The target is an HTH psq-type domain-containing protein.

Target sequence: MKQIEIAHRNSAIVKSAKEGHTIVEIAEIFSMNPRRIMSILKSARVKAKRPVHALESHLCQAIIQDLNLGLKQSDIARKYYVSRQYVSQIKFKYQSLKKQMNKPIIYM

Starting minibinder: MSKKEKKEKKEIKEDRKLAKILLKEMREYVKEVKSGENKKLSKKERRRRHIKFLMNVFELQAIAHKHAPEYRKEIEELKKELEEAKKKQ

Modelled complex:
Amino acid sequence: MKQIEIAHRNSAIVKSAKEGHTIVEIAEIFSMNPRRIMSILKSARVKAKRPVHALESHLCQAIIQDLNLGLKQSDIARKYYVSRQYVSQIKFKYQSLKKQMNKPIIYM
Amino acid sequence: MSKKEKKEKKEIKEDRKLAKILLKEMREYVKEVKSGENKKLSKKERRRRHIKFLMNVFELQAIAHKHAPEYRKEIEELKKELEEAKKKQ
């Protein structure tokens, strides 16, 4: 991976931590060793803290937008420096949430 | 008109109907936030309504990309209005 691509990826890692993703989540999202994630965050003086809803993450929103535009999951993974597994997980969560929200159930 | 053209025309009409509904719901949510009515709701319910707004944005963006580009500007304006209203809270 070239230096410019590493810088872009590390910026995305820092953004993910600021949005409330945990170190474990970031390691899974970017397919990296958790120790490497901790090192990157220490260098940026950022602490991974409060979790937020996945859909409130700008990374997740960007992935969903690109999925709806018809981009291939592999291309999306490459674009955002994330694993294909993460893109697939986001697709599944989005589809599940659409189904849940389109089914009003009234219990009496 | 070919089978392909007839199918596309029907799809466009259906998508435009949906776009109007999505846009109406998005505007009602932004109005609710701007007026402060959303503060009467629990934290859980406020989050649920915010997630619904985001889902409506995603669906309307897909329609706008496909064959209703005029909605792109309205989506961005509503997103900006929402962010501004939340900053005042």

All structures and binding effects described here were computed from models of the complex, not measured.

The first mutant, I51M, had lower predicted affinity than the starting design, which remained the incumbent. I51, on the binder's second helix, had nestled against target H53, L55, E56 and M101. Methionine gave no reliably modelled complex, suggesting that a long, flexible chain substitutes poorly for branched isoleucine here.

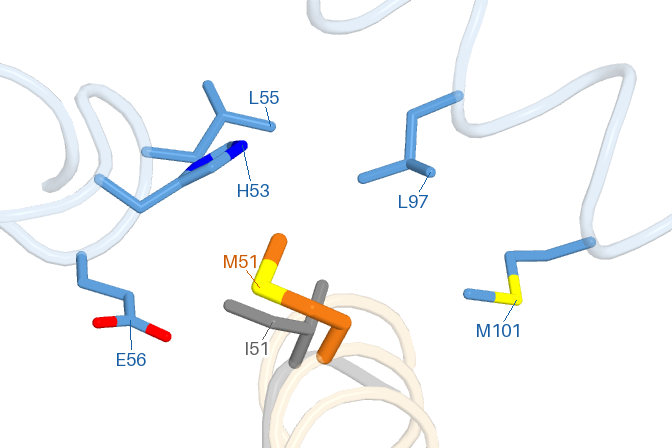
I51M, with the old side chain in gray, the new one in orange, and target H53, L55, E56 and M101 in blue. Only one of the repeated predictions is pictured each time, with dashes for its possible hydrogen bonds; the discussion ignores those that don't recur across predictions.

Predicted binding was also weaker for R47H/I51V/Q61I. Binder R47 had formed a salt bridge with target E56, which a shorter, mostly neutral histidine would struggle to keep. Valine trimmed the well-surrounded I51, while binder Q61 had only grazed target Q65. The mutant could not be placed confidently, and the mutations' effects cannot be separated.

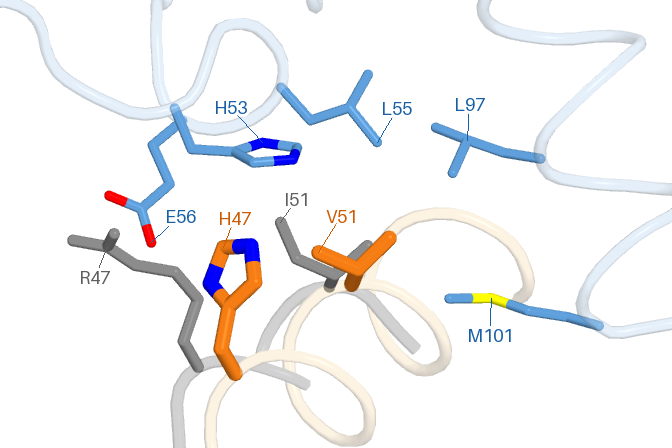
I51V and R47H beside target H53, L55, E56 and M101.

With I51V/K52Y/M55H, predicted affinity decreased sharply. Binder I51 and K52 had both touched target M101, and M55 had sat among target L55, Y94, L97, K98 and M101. Polar histidine may be ill suited to that largely hydrophobic patch, although no dependable structure emerged to check this.

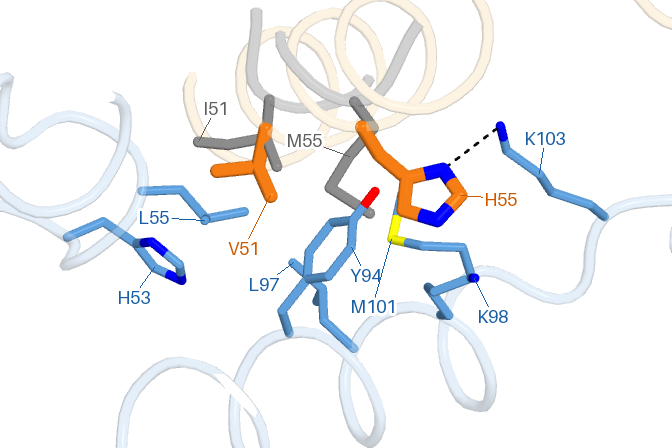
M55H and I51V among target H53, L55, Y94, L97 and M101.

F58L was predicted to bind more tightly and became the incumbent. Leucine, also on helix 2, kept the ring's contacts with target Q61 and I64 and traded target Y94 for Q65. Binder E59 gained a hydrogen bond to target Y94, H50 lost its bond to target E56, and R48 replaced K52 against target M101. The smaller side chain may have let the helix settle differently.

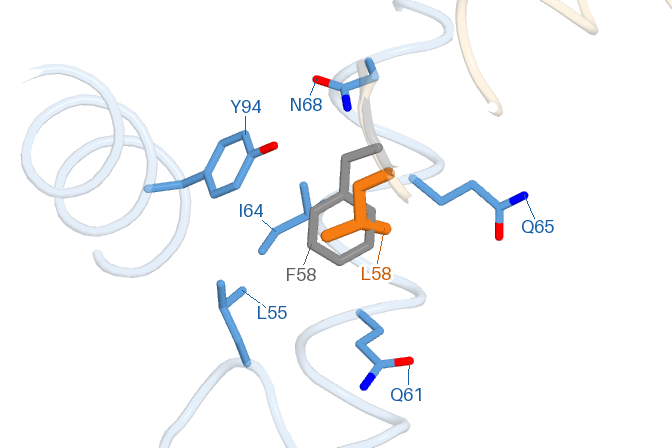
F58L with target Q61, I64, Q65 and Y94.

Computed binding went down steeply for H50N/L54Q/L58H, and no trustworthy complex was found. Binder H50 had rested on target E56, L54 on target L55 and E56, and L58 on target Q61, I64 and Q65. Making both leucines polar probably stripped away useful hydrophobic surface.

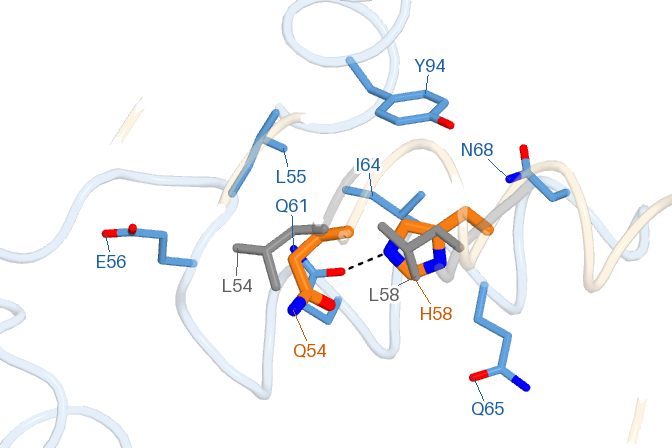
L58H and L54Q near target L55, E56, Q61 and I64.

M55L left predicted affinity about the same and was not kept. Leucine retained methionine's contacts with target Y94, L97, K98 and M101 and added target L55. Binder K52 and Q61 gained hydrogen bonds to the target, while E59 lost one. This patch appears to accept either hydrophobic side chain.

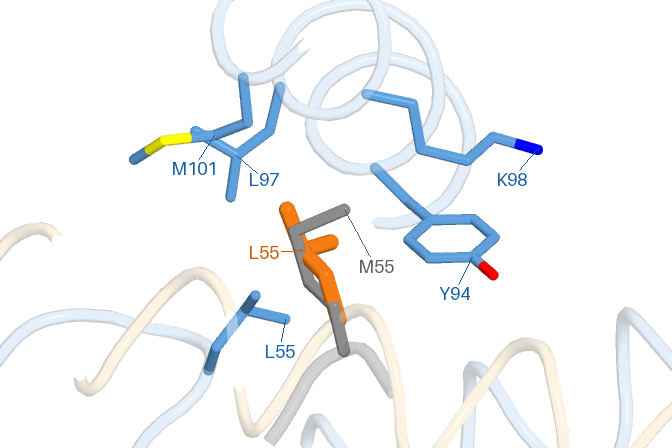
Binder M55L amid target L55, Y94, L97, K98 and M101.

Predicted affinity decreased with L54A. Leucine had lain against target L55 and E56, whereas alanine scarcely reached target L55 and Q61. Binder H50 and I51 also lost contact with target E56, although R47 gained it. A methyl group seems too small to fill this space.

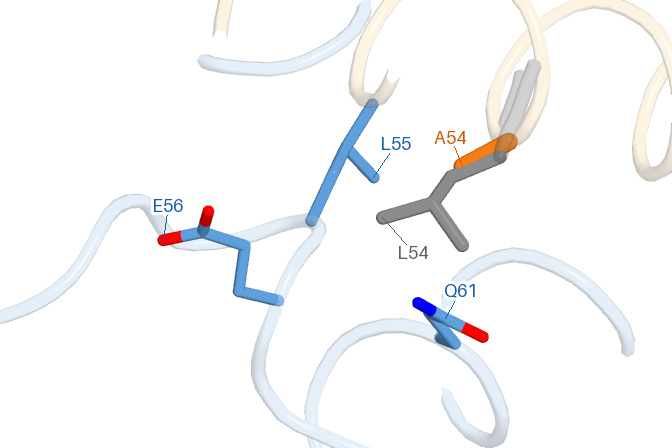
L54A opposite target L55, E56 and Q61.

The mutant L54M/L58M/E59Y was predicted to bind far more weakly, with no reliable placement on the target. Binder E59 had made a hydrogen bond to target Y94 and a salt bridge with target K98. Tyrosine removed that charge and added bulk, but the methionines may also have fitted less well than the leucines.

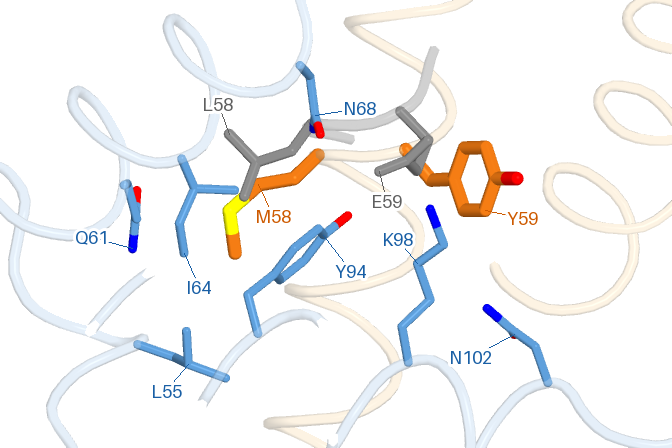
L58M and E59Y with target Q61, I64, Y94 and K98.

For K52F/L58V/E59D, predicted binding was stronger, making it the incumbent. Where K52 had only brushed the target, phenylalanine lay against target M101 and K103, whose long side chains offer nonpolar surface. V58 kept contact with target I64, while D59 preserved the bonds to target Y94 and K98 and touched target I106. New hydrogen bonds joined binder D15 to target Y107 and the binder's M55 backbone to target Y94. No single mutation can be credited.

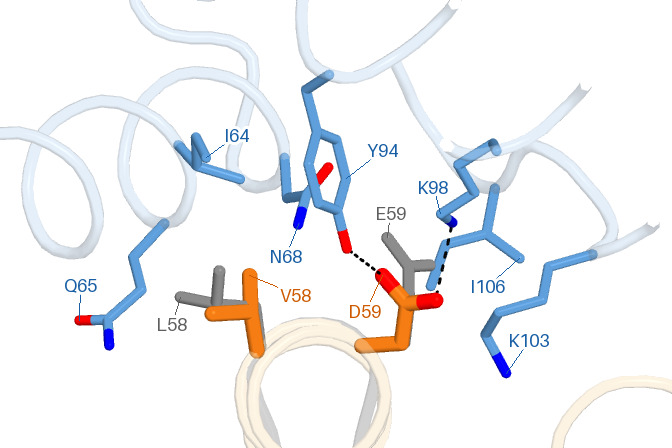
E59D and L58V alongside target I64, Y94, K98 and I106.

On helix 1, D15V/L18Y/L22M gave higher predicted affinity and was carried forward. Valine gave up aspartate's hydrogen bond to target Y107 for a hydrophobic contact with target I106. Tyrosine kept leucine's contact with target P104 and also reached I106, while position 22 stayed peripheral. Binder D59 gained a hydrogen bond to target N68, and E25 lost its salt bridge with target K103. Together, the mutations may have covered the target's C-terminal loop better.

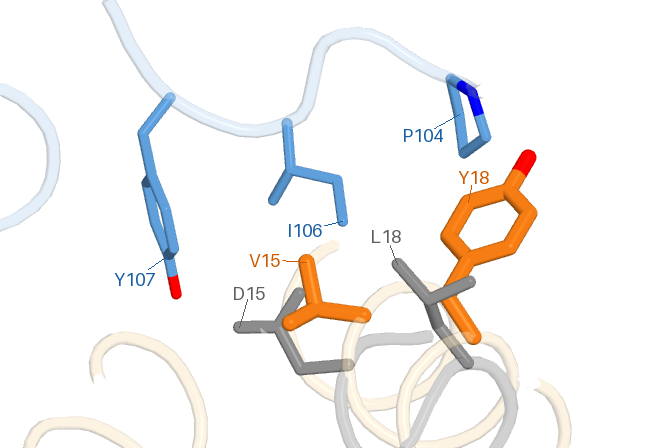
L18Y and D15V by target P104, I106 and Y107.

N56E made predicted binding much weaker. On helix 2, asparagine's hydrogen bond to target K103 gave way to a salt bridge with target K98. Binder I51 lost target M101, L54 lost target L55, and the M55 backbone lost its bond to target Y94. The new charge pair, even with another between binder E25 and target K103, apparently could not repay the disturbed fit.

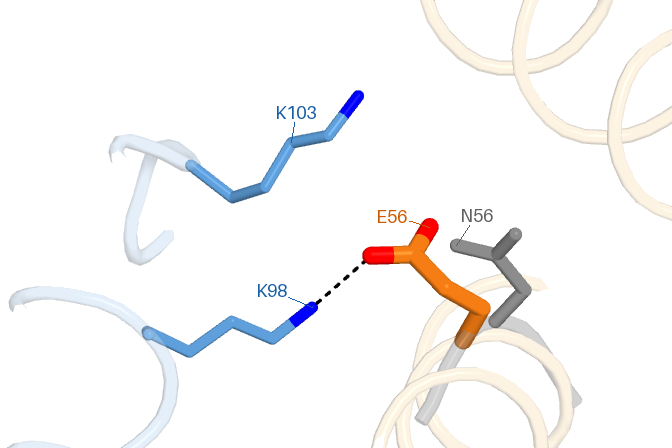
N56E with target K98 and K103.

Computed binding was essentially unchanged by E25Q/H50L/F52Y, so the incumbent stood. Tyrosine met target M101 and K103 just as phenylalanine had, and position 25 still only skimmed target K103. L50 sat closer against target E56 than histidine had, without evident net benefit.

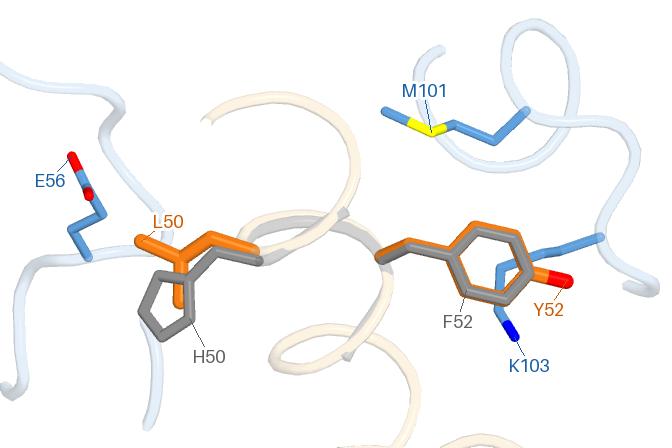
F52Y and H50L near target E56, M101 and K103.

Predicted affinity was far lower for A62K. Alanine, on helix 2, had tucked against target N68 and Y107. Lysine kept N68 and hydrogen-bonded to the target's I106 backbone, but both it and binder I63 lost target Y107. Binder D59 also lost its bond to target N68, and V15 its contact with target I106. The long side chain probably crowded a snug site.

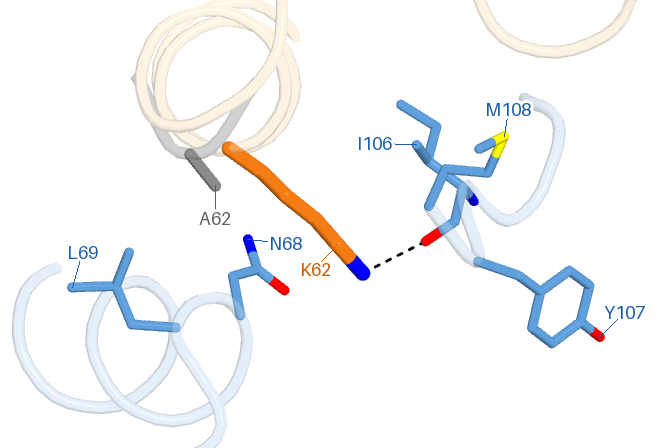
A62K among target N68, I106, Y107 and M108.

K39L made no appreciable difference to predicted binding and was not adopted. Neither lysine nor leucine at this binder loop position contacted the target consistently.

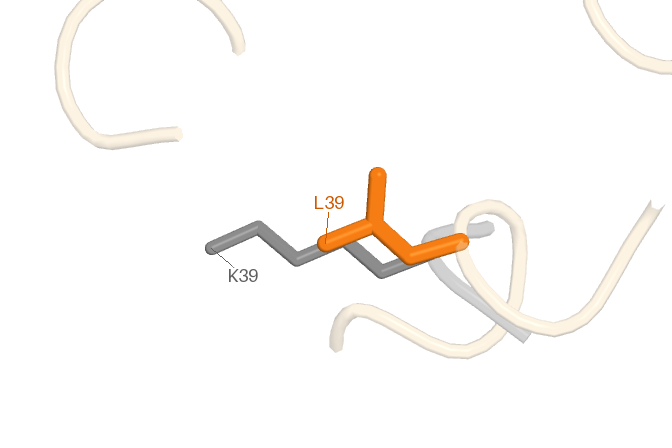
K39L, with no target residue near enough to draw.

With K17A/F52E/P69K, computed binding went down greatly. Binder positions 17 and 69, on helices 1 and 3, had no lasting target contact before or after. E52 kept target M101 but lost target K103, and binder N56 lost its hydrogen bond to that lysine. Losing the ring is a plausible cause, though the other mutations could have affected the binder's fold.

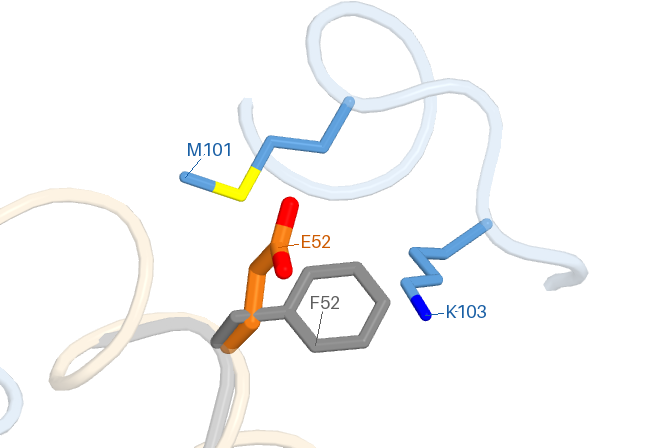
F52E beside target M101 and K103.

M22I/E25Y/F52L was predicted to bind more weakly than the incumbent. I22 hardly met the target, Y25 made no stable contact, and L52 touched target M101 but no longer K103. Binder D59 also lost its bond to target N68. This again suggests that a ring suits position 52, without isolating its effect.

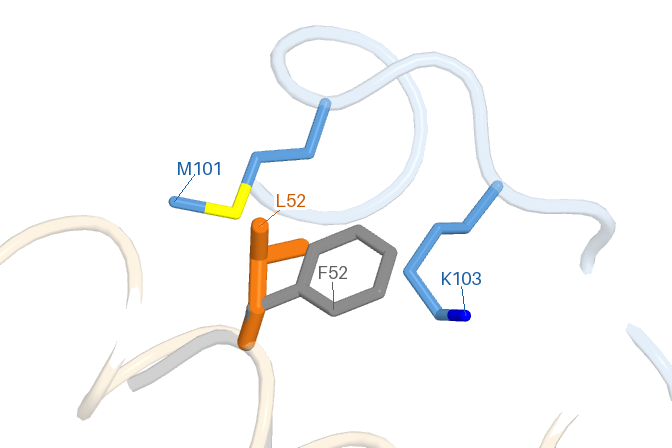
F52L next to target M101 and K103.

Predicted affinity held roughly level with H50Y, which was not retained. Tyrosine leaned on target E56 where histidine had only grazed it, but the closer contact seemed to add little.

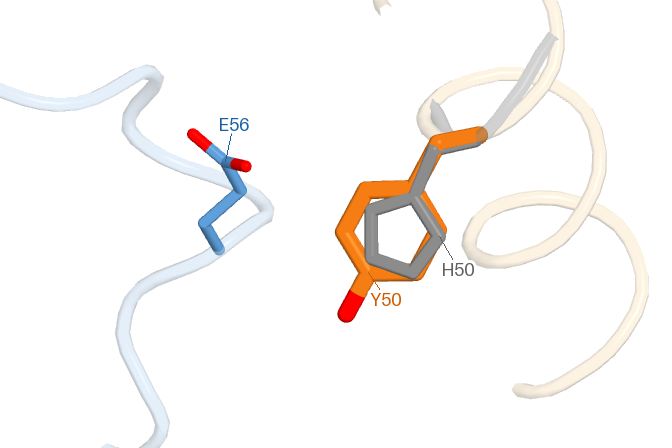
H50Y facing target E56.

The best design overall carried D15V/L18Y/L22M/K52F/F58V/E59D. Its interface was modelled with confidence, and it was predicted to bind far more tightly than the starting design.

Final sequence: MSKKEKKEKKEIKEVRKYAKIMLKEMREYVKEVKSGENKKLSKKERRRRHIFFLMNVVDLQAIAHKHAPEYRKEIEELKKELEEAKKKQ

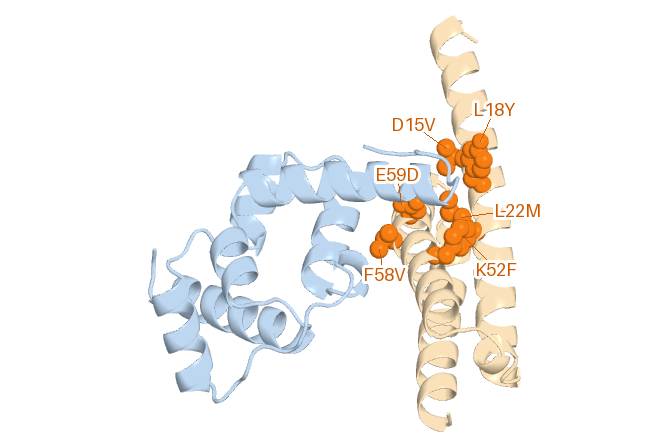
The final complex, with the target in pale blue, the binder in pale orange and the mutated side chains as orange spheres.

Against this target, the predictions favor a hydrophobic face on binder helix 2: isoleucine at 51 against target H53 and M101, leucine at 54 against target L55, methionine or leucine at 55 beside target Y94 and L97, and leucine or valine at 58 against target I64. Around it, they favor asparagine at 56 for target K103, an acid at 59 for target Y94 and K98, and a small residue at 62. An aromatic ring at 52 spanning target M101 and K103, and V15 and Y18 against the target's C-terminal loop, also look useful, though that evidence comes from combined mutations.

The predictions argue against making the hydrophobic face polar, shrinking 54 to alanine, or placing methionine at 51, glutamate at 56 or lysine at 62. A new salt bridge or hydrogen bond did not raise predicted affinity when it came at the expense of the surrounding fit.